# Recognition of 7,8-dihydroneopterin aldolase by an antibody Fv

The target is 7,8-dihydroneopterin aldolase: MNDKIFLEGMRFYGYHGVLEAENEIGQIFLVDIYLTLDLKDAGESDSVFETVNYADVYEDVKEIMEGTPVNLLEHLAEHIAKRINSHYNRVMETRVRITKENPPIPGHYKGVGIEITRVNQS

The starting Fv: VH: EVQLQQSGAEIVRSGASVKLSCAASGFTTTNFQMHWVKQRPEQGLEWIGWIVIEIGFPAYAPKFQGKATMTADTSSNTAYLQLSRLTSEDTAVYFCNGLELITEDLLLRYWGQGTTLTVSS VL: DVLMTQTPLSLPVSLGDQASISCRSSQSFVSRNGNNFLEWYLQKPGQSPKLLIYKVSRRDSGVPDRFSGSGSGTDFTLKISRVEAEDLGVYYCFQIHRRQHTFGGGTKLEIK

A model of the two together, with the target as the first chain:
């Protein structure tokens, strides 16, 4: 199964990170999400009850990203994947990518980040 | 490096609104905060708030909530400070200053020249 | 609300004197590493403020070594070991923390 719902390029302002400057003034976090589910029934029926509402997924992600600061991107991503897998039983797998585009880390790069994949075990 | 150019002096009637601007150039990060600071005649500096230009995300000091509205235009890298229901208490010089999250040092090094606002009765 | 209190409000000096300016915060915003993001600025008449000291005690580039900052928690001090004419003006402390940034009330350094 390779059908997906995706939310790409979501941007949130947060204070996550282990560095003092990150905690004190915050930064922009980029989040990309890919949900694996069967979209055939929704496509054939034109029924909203056969799919997942990406507006609801966006609000779940926003609540976590704009919530209490945490140390690691891995922790944020784990929380997001767990939230999505528990809220949406149609989702078979959640992939989460979180990027800091310009963290306060010396160097020349487009960004640093992590990506995880979590199978829904329901 | 970073340069901040503020709009010219304004004379505005009491009760009206005004929109001040600060154009930024030379910054290299999307995590650029534009801060606004008020200085009344013969008085100290007051922090109004900041806005992240890239996403238009503002934060306000409690005293300025409802009085000030900050916006940004990413295409021109310009931040705006709108002041509403003007009174004589709003007569002041308004500075913009910039903070880049490039290193762990949090420096408000880049200041605009200031914009004088005079509120007339 | 966080209040930053500077003392004295006015500090008359003779050139060559030592000067000391105090800044006290009503609330401490110590970072996870035990540091404060506390800055000192000098504003000369008709000019924008200029950064002198950041992170309590670090001089900005080009700032003479007669300026020194110290303190922690809620109590901070700026010292000038030998006041020169170019040092006259109004000094402000400024604390950085998330959405709660605050200037002190200012201290005017002036000739006796």
């Amino acid at each position: 199964m390779n059908d997906k719902i995706f939310l790409e390029g979501m941007r949130f302002y947060g204070y996550h990170g282990v560095l003092e400057a990150e905690n004190e003034i915050g930064q922009i976090f980029l989040v990309d999400i890919y949900l694996t589910l069967d979209l055939k029934d929704a496509g054939e029926s034109d029924s909203v009850f056969e799919t997942v509402n990406y507006a609801d997924v966006y609000e779940d992600v926003k609540e976590i990203m704009e919530g209490t600061p945490v140390n690691l991107l891995e922790h944020l991503a784990e929380h997001i994947a767990k939230r999505i897998n528990s809220h949406y039983n149609r989702v078979m797998e959640t992939r989460v990518r979180i990027t800091k585009e310009n963290p306060p880390i010396p160097g020349h790069y487009k960004g640093v980040g992590i990506e995880i994949t979590r199978v829904n075990q329901s | 490096e970073v340069q901040l150019q503020q709009s010219g002096a304004e004379i505005v009637r009491s009760g009206a609104s005004v929109k001040l601007s600060c154009a930024a150039s030379g910054f290299t990060t999307t995590n650029f905060q534009m801060h606004w600071v008020k200085q009344r005649p013969e008085q100290g500096l007051e922090w109004i708030g900041w806005i992240v230009i890239e996403i238009g995300f503002p934060a306000y000091a409690p005293k300025f909530q409802g009085k000030a509205t900050m916006t940004a235009d990413t295409s021109s890298n310009t931040a705006y400070l709108q002041l509403s229901r003007l009174t004589s208490e709003d007569t002041a010089v308004y500075f913009c200053n910039g903070l880049e999250l490039i290193t762990e040092d949090l420096l408000l090094r880049y200041w605009g020249q200031g914009t004088t606002l005079t509120v007339s009765s | 609300d966080v209040l930053m209190t500077q003392t004295p409000l006015s500090l008359p000096v003779s050139l060559g004197d030592q000067a000391s300016i105090s800044c006290r915060s009503s609330q401490s915003f110590v970072s996870r590493n035990g540091n404060n993001f506390l800055e000192w600025y000098l504003q000369k008449p008709g000019q924008s403020p200029k950064l002198l000291i950041y992170k309590v005690s670090r001089r900005d580039s080009g700032v003479p070594d007669r300026f020194s900052g110290s303190g922690s928690g809620t109590d901070f001090t700026l010292k000038i070991s030998r006041v020169e004419a170019e040092d006259l003006g109004v000094y402000y402390c400024f604390q950085i923390h998330r959405r709660q940034h605050t200037f002190g009330g200012g201290t005017k350094l002036e000739i006796k």

The site centres on a short target helix, E20 to I25, flanked by strand residues R11, Y13, Q27 and I28 and by loops that include V18, L19, N71 and E101 to P106. The heavy chain covers the strands and the N102 loop, and both chains meet the helix.

Binder residues carry the prefix H: (heavy) or L: (light), and target residues carry none. Numbering is sequential along each chain. All structures and effects described here come from computation, not experiment. Each variant is built on and compared with the template, the best design so far, and only an improvement is carried forward.

## 1. H:T29I and H:E104D

Adding H:T29I and H:E104D to the binder should make binding much weaker. In the template, H:T29 rests against N102, while H:E104 lies against L19 and hydrogen-bonds to the backbone of E20 and A21. The variant cannot be placed reliably on the target, so its contacts do not reveal which substitution is costly.

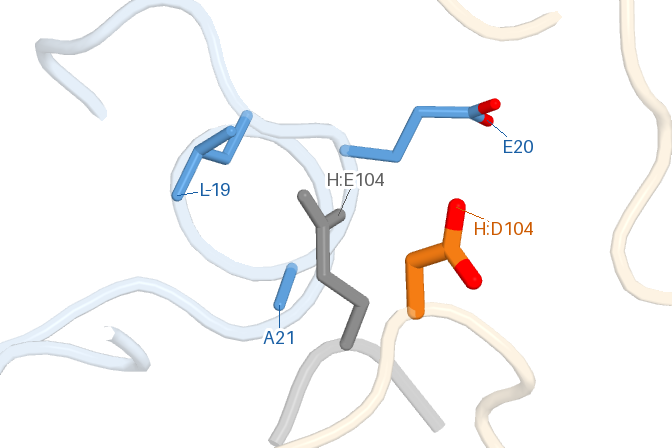
H:E104D beside L19, E20 and A21, with the old side chain gray, the new one orange and target residues blue. In every panel, a dashed line is a polar contact in that particular model; a bond that most other predictions lack is treated as absent in the text.

## 2. H:N31L and L:R98L

What H:N31L and L:R98L are predicted to do to binding is weaken it greatly. H:N31 hydrogen-bonds to the backbone of I28 and N102, and L:R98 to that of N23 while lying along Y15 and E24. Leucine side chains cannot form such bonds, which may explain why no dependable complex emerges.

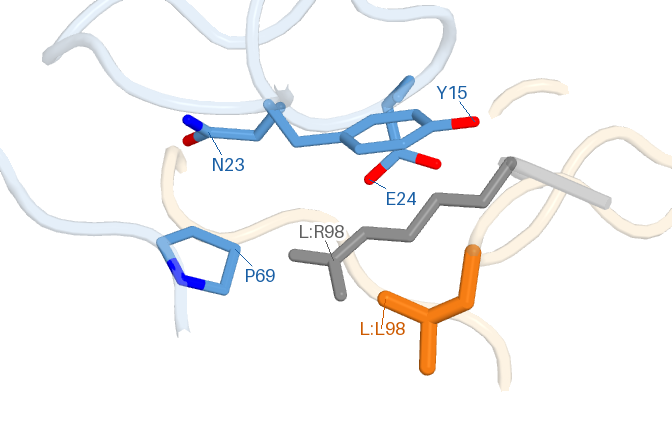
L:R98L, laid onto the template's pose, near Y15, N23 and E24.

## 3. H:W50G and L:H97R

On a computed assessment, H:W50G with L:H97R seems to hurt binding. H:W50 packs against Y13, and L:H97 hydrogen-bonds to E24. Glycine gives up the aromatic surface, and arginine, though complementary to E24 in charge, may be too long. The variant's placement is too uncertain to confirm either explanation.

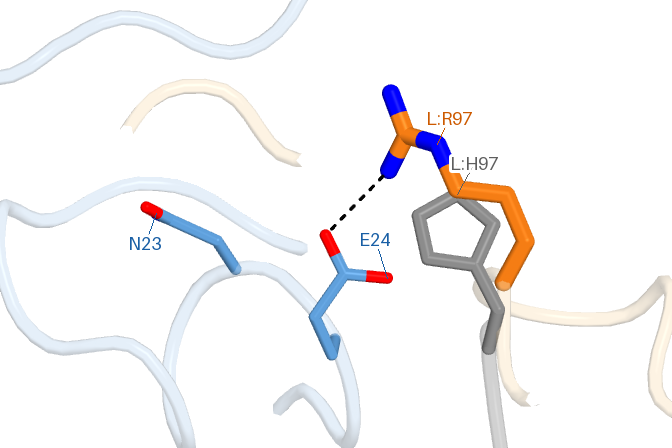
L:H97R beside N23 and E24.

## 4. H:E54Q and L:I96L

Much weaker binding to the target is computed for H:E54Q with L:I96L. H:E54 forms a salt bridge with R11 and touches I28, whereas L:I96 only grazes E24 and I25. Glutamine keeps the shape but removes the charge, a plausible cost, although the variant has no trustworthy geometry and the leucine may contribute.

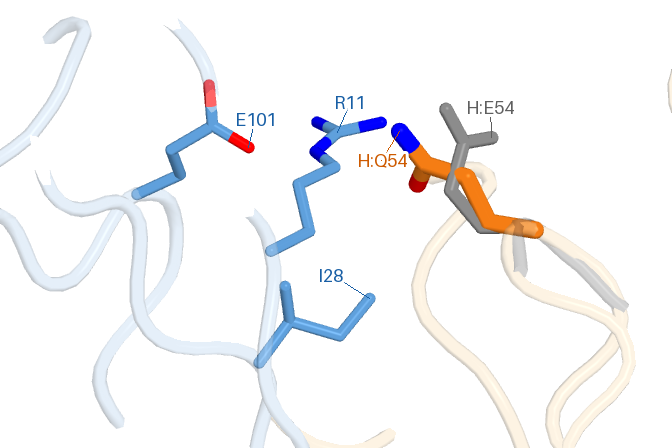
H:E54Q, laid onto the template's pose, near R11, I28 and E101.

## 5. H:V52L and H:L101H

For the binder carrying H:V52L and H:L101H, predicted association is strongly disfavored relative to the template. H:V52 fits against Y13 and I28, and H:L101 against the nonpolar A21, I25 and P104. No clear binding mode results. The larger leucine may crowd the first patch, and polar histidine may suit the second poorly.

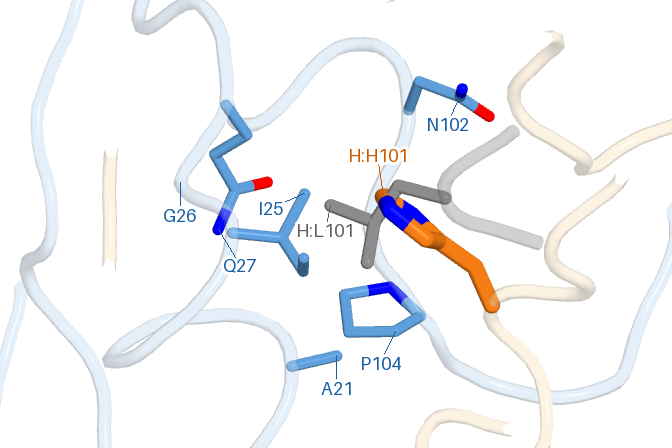
H:L101H among A21, I25, Q27 and P104.

## 6. H:T29N and L:N33Y

Adding H:T29N and L:N33Y should make binding much tighter. H:N29 lies against N102 just as threonine does. L:Y33 keeps the contact with E20 and adds a hydrogen bond to the V18 backbone. Nearby, L:F37 gains A21, while L:R32 releases G17 and V18 and H:L99 eases away from I25.

Tyrosine's longer reach is a plausible source of the gain, but the two substitutions are not tested separately. Both enter the template.

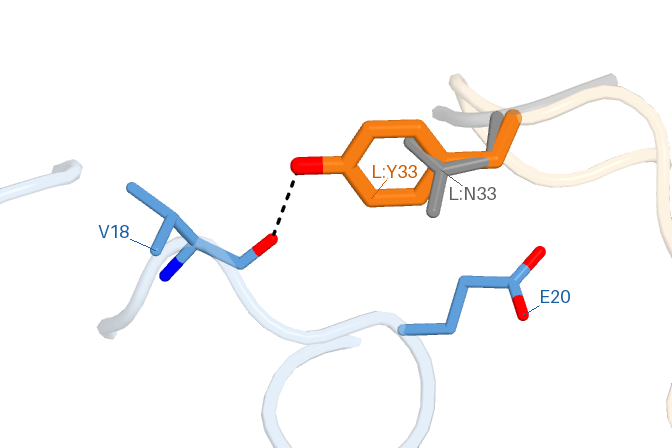
L:N33Y beside V18 and E20.

## 7. H:V52L and L:R98E

The predicted effect of H:V52L with L:R98E is to weaken binding greatly. Leucine again enlarges the side chain facing Y13 and I28. Glutamate cannot donate arginine's hydrogen bond to the N23 backbone and would bring negative charge close to E24. Either change could account for the lack of a well-defined complex.

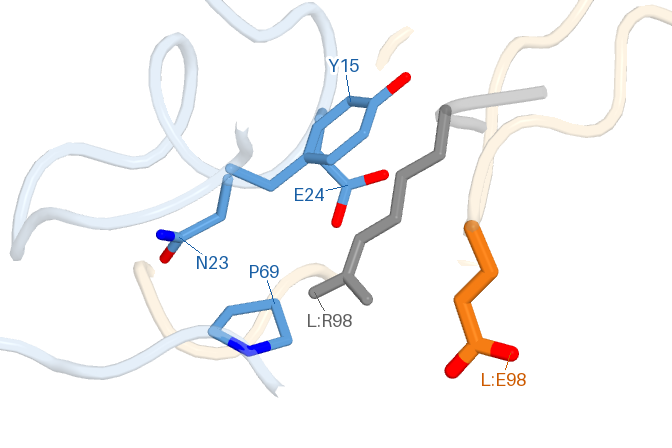
L:R98E, laid onto the template's pose, near Y15, N23 and E24.

## 8. H:L99P and H:L107E

In the model, H:L99P with H:L107E seems to hurt binding severely. Both leucines only brush I25, and neither replacement holds a target contact. Although L:R32 gains a bond to the V18 backbone, H:N29 and H:T30 lose their hold on N102. This suggests that one or both leucines help shape the heavy-chain loops.

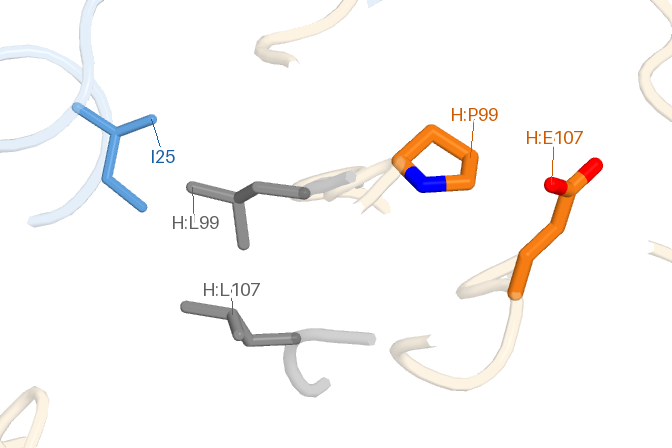
H:L99P and H:L107E near I25.

## 9. H:F57I and L:F37I

Computation gives much weaker binding for H:F57I with L:F37I. H:F57 packs against Y13, which H:I57 scarcely reaches. L:F37 spans E20, A21, E24 and I25, whereas L:I37 retains only E20. New packing of L:Y33 against V18 does not compensate. Isoleucine preserves hydrophobicity but apparently lacks the breadth of a ring.

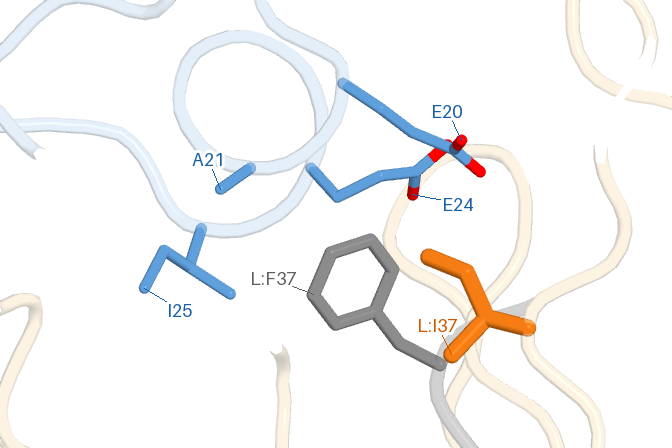
L:F37I beside E20, A21, E24 and I25.

## 10. H:W50T and H:E54K

For the binder carrying H:W50T and H:E54K, modelled association is strongly disfavored relative to the template. Threonine offers Y13 much less surface than tryptophan, and lysine replaces the salt-bridge partner of R11 with a like charge. Lost packing and repulsion are reasonable inferences, though the variant settles into no reliable orientation.

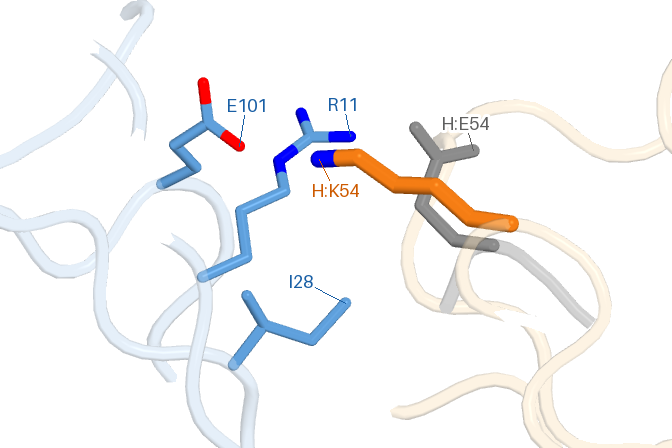
H:E54K, laid onto the template's pose, near R11, I28 and E101.

## 11. H:T28S and L:G34N

Adding H:T28S and L:G34N should leave binding about the same. H:T28 only skims N102, as L:G34 does E20, and neither replacement makes a lasting contact. H:L101 gains packing against Q27. These peripheral positions appear to tolerate the changes, which are not retained.

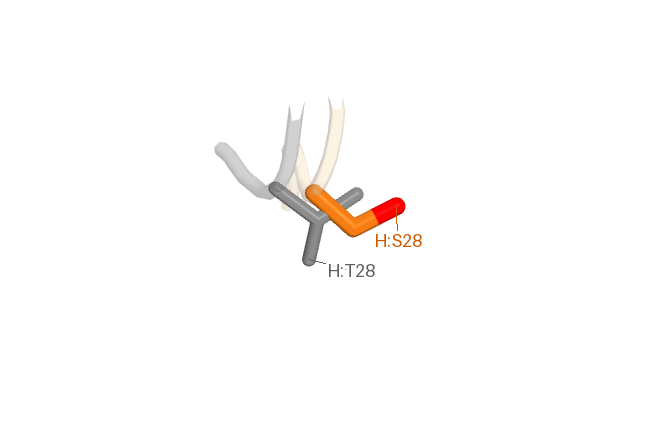
H:T28S, with no target residue close enough to be drawn.

## 12. H:T30D and H:T103R

What H:T30D and H:T103R are expected to do to binding is leave it roughly as it is. H:D30 exchanges threonine's hydrogen bonding to N102 for a salt bridge with R11, but also approaches the like-charged E101. H:R103 preserves the packing against P106. Gains and losses may cancel, and the template stands.

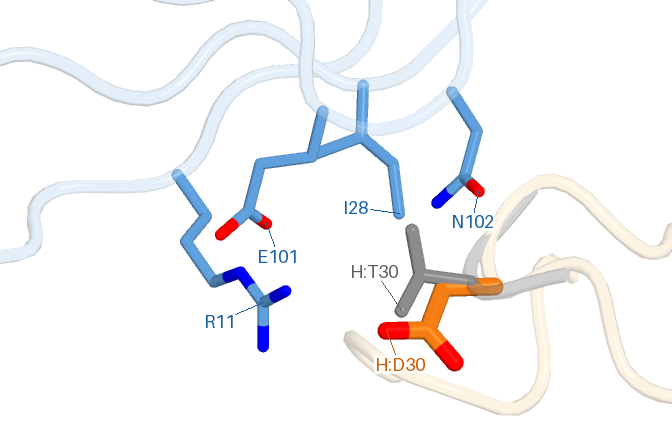
H:T30D among R11, I28, E101 and N102.

## 13. H:E54A and L:R32K

As modelled, H:E54A with L:R32K seems to hurt binding badly. Alanine loses the R11 salt bridge and most of the contact with I28. L:K32 keeps arginine's hydrogen bond to N71, adds bonds to N23 and the G17 backbone, and touches V18. Elsewhere, H:L99 and L:Y33 gain packing while L:F37 loses A21. The loss at H:54 plausibly outweighs the additions.

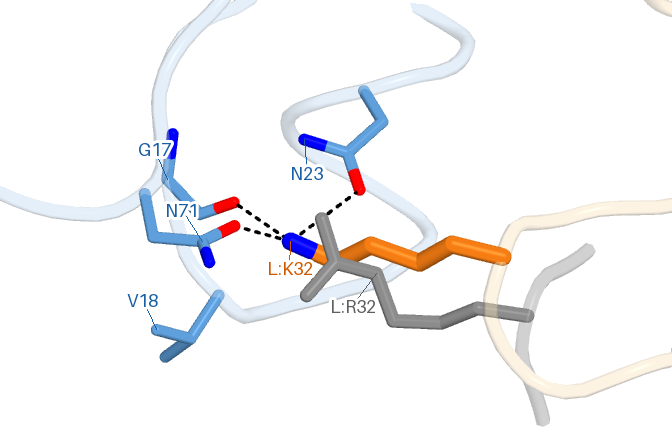
L:R32K among G17, V18, N23 and N71.

## 14. H:E54S and H:L107T

Weaker binding is computed for H:E54S with H:L107T. Serine forfeits the salt bridge and hardly reaches R11 or I28, while H:T107 loses leucine's marginal contact with I25. H:Q33 and H:L99 gain packing against I25, and L:F37 leaves A21. Shortening and neutralizing H:54 is again a likely cost.

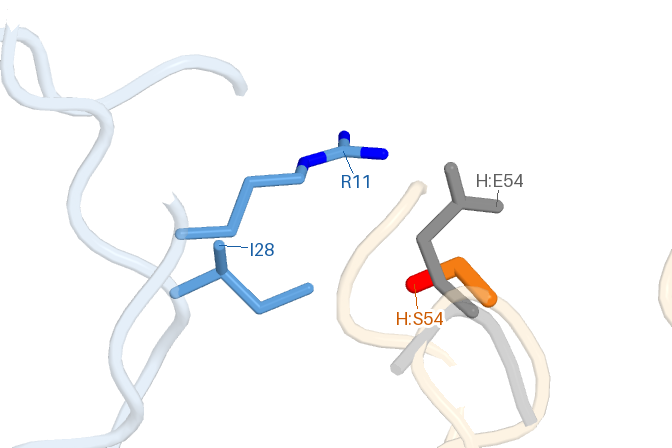
H:E54S beside R11 and I28.

## 15. H:N31S and L:R58L

For the binder carrying H:N31S and L:R58L, predicted association is favored over the template. H:S31 gives up asparagine's bond to the N102 backbone but keeps the bond to the I28 backbone, and it packs against I28 as well as Q27. H:L99 gains packing against I25, and H:E104 against E20.

The smaller serine may seat better on the strand. Neither residue at L:58 engages the target steadily, although an indirect effect remains possible. Both substitutions enter the template.

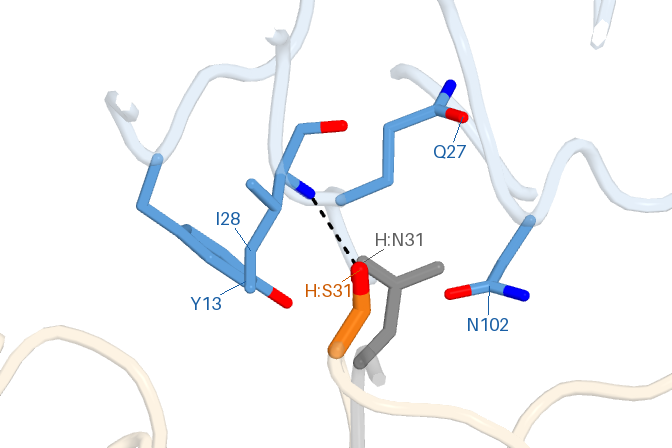
H:N31S among Y13, Q27, I28 and N102.

## 16. L:Y33I and L:F37N

Adding L:Y33I and L:F37N should make binding much weaker. Isoleucine cannot reproduce tyrosine's hydrogen bond to the V18 backbone, and asparagine is a small, polar substitute for the ring covering E20, A21, E24 and I25. No convincing complex forms in the model, consistent with a need for aromatic coverage of the helix.

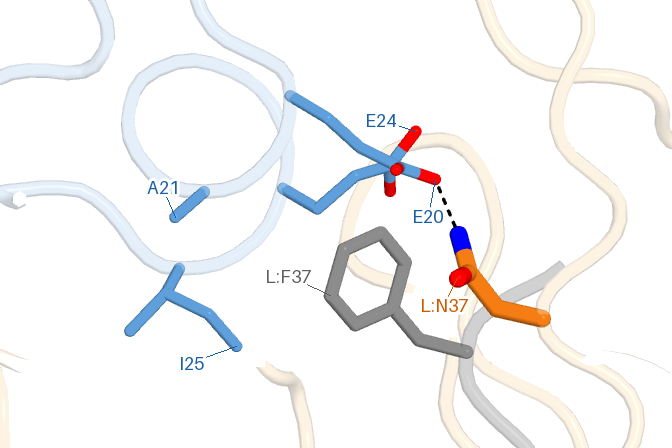
L:F37N beside E20, A21, E24 and I25.

## 17. H:E104D and L:R99K

The predicted effect of H:E104D with L:R99K is to strengthen binding. H:D104 retains the contact with L19, the hydrogen bonds to the E20 and A21 backbone, and a main-chain bond to P104. It no longer packs against E20 and A21, yet remains near the charge of E20. L:K99, like arginine, only grazes Y15, and H:I55 loses Y13.

These contacts do not explain the gain. H:E104D also occurs in the much poorer variant 1, so the partner substitution or the surrounding template evidently matters. Both substitutions are kept.

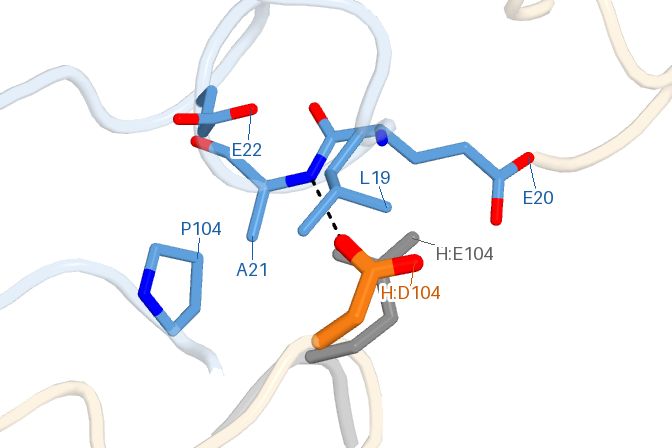
H:E104D among L19, E20, A21 and P104.

## What the target asks of a binder

Variant 17 is the best design overall and is predicted to bind much more tightly than the starting Fv. It combines H:T29N, H:N31S, H:E104D, L:N33Y, L:R58L and L:R99K.

Its sequence: VH: EVQLQQSGAEIVRSGASVKLSCAASGFTNTSFQMHWVKQRPEQGLEWIGWIVIEIGFPAYAPKFQGKATMTADTSSNTAYLQLSRLTSEDTAVYFCNGLELITDDLLLRYWGQGTTLTVSS VL: DVLMTQTPLSLPVSLGDQASISCRSSQSFVSRYGNNFLEWYLQKPGQSPKLLIYKVSLRDSGVPDRFSGSGSGTDFTLKISRVEAEDLGVYYCFQIHRKQHTFGGGTKLEIK

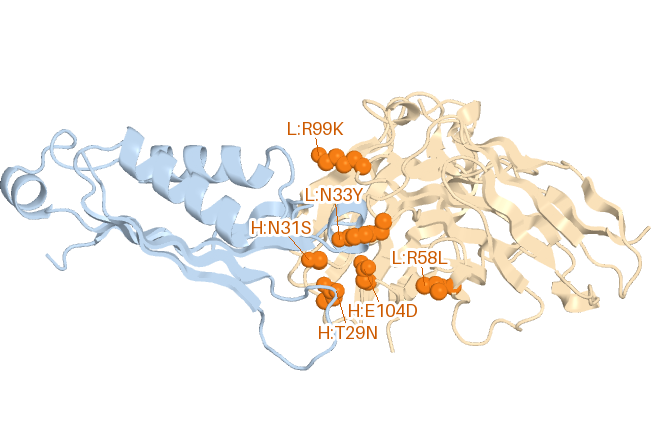
The final complex, with the target pale blue, the binder pale orange and side chains that differ from the start as orange spheres.

Because substitutions come in pairs, preferences at single positions are inferences. The predictions favor broad aromatic side chains in two places: H:W50 and H:F57 against Y13, and L:Y33 and L:F37 along the helix, where tyrosine also reaches the V18 backbone. Aliphatic H:V52 and H:L101 cover the nonpolar patches around I28 and I25.

They also favor polar groups that meet exposed target backbone: a small serine at H:31, an acidic residue at H:104 by the start of the helix, and arginine at L:98. L:K55 and L:H97 complement the acidic E20 and E24. Glutamate appears preferable at H:54, since every variant replacing it fares worse. Its salt bridge to R11 is absent from the final model, however, so packing against I28 may matter alongside charge.

The predictions disfavor shrinking the aromatic residues, replacing backbone-binding side chains with leucine, placing lysine at H:54 or glutamate at L:98 opposite a like charge, and introducing proline and charge at H:99 and H:107. Peripheral positions such as H:28 and L:34 appear tolerant, but the changes tried there offer no predicted gain.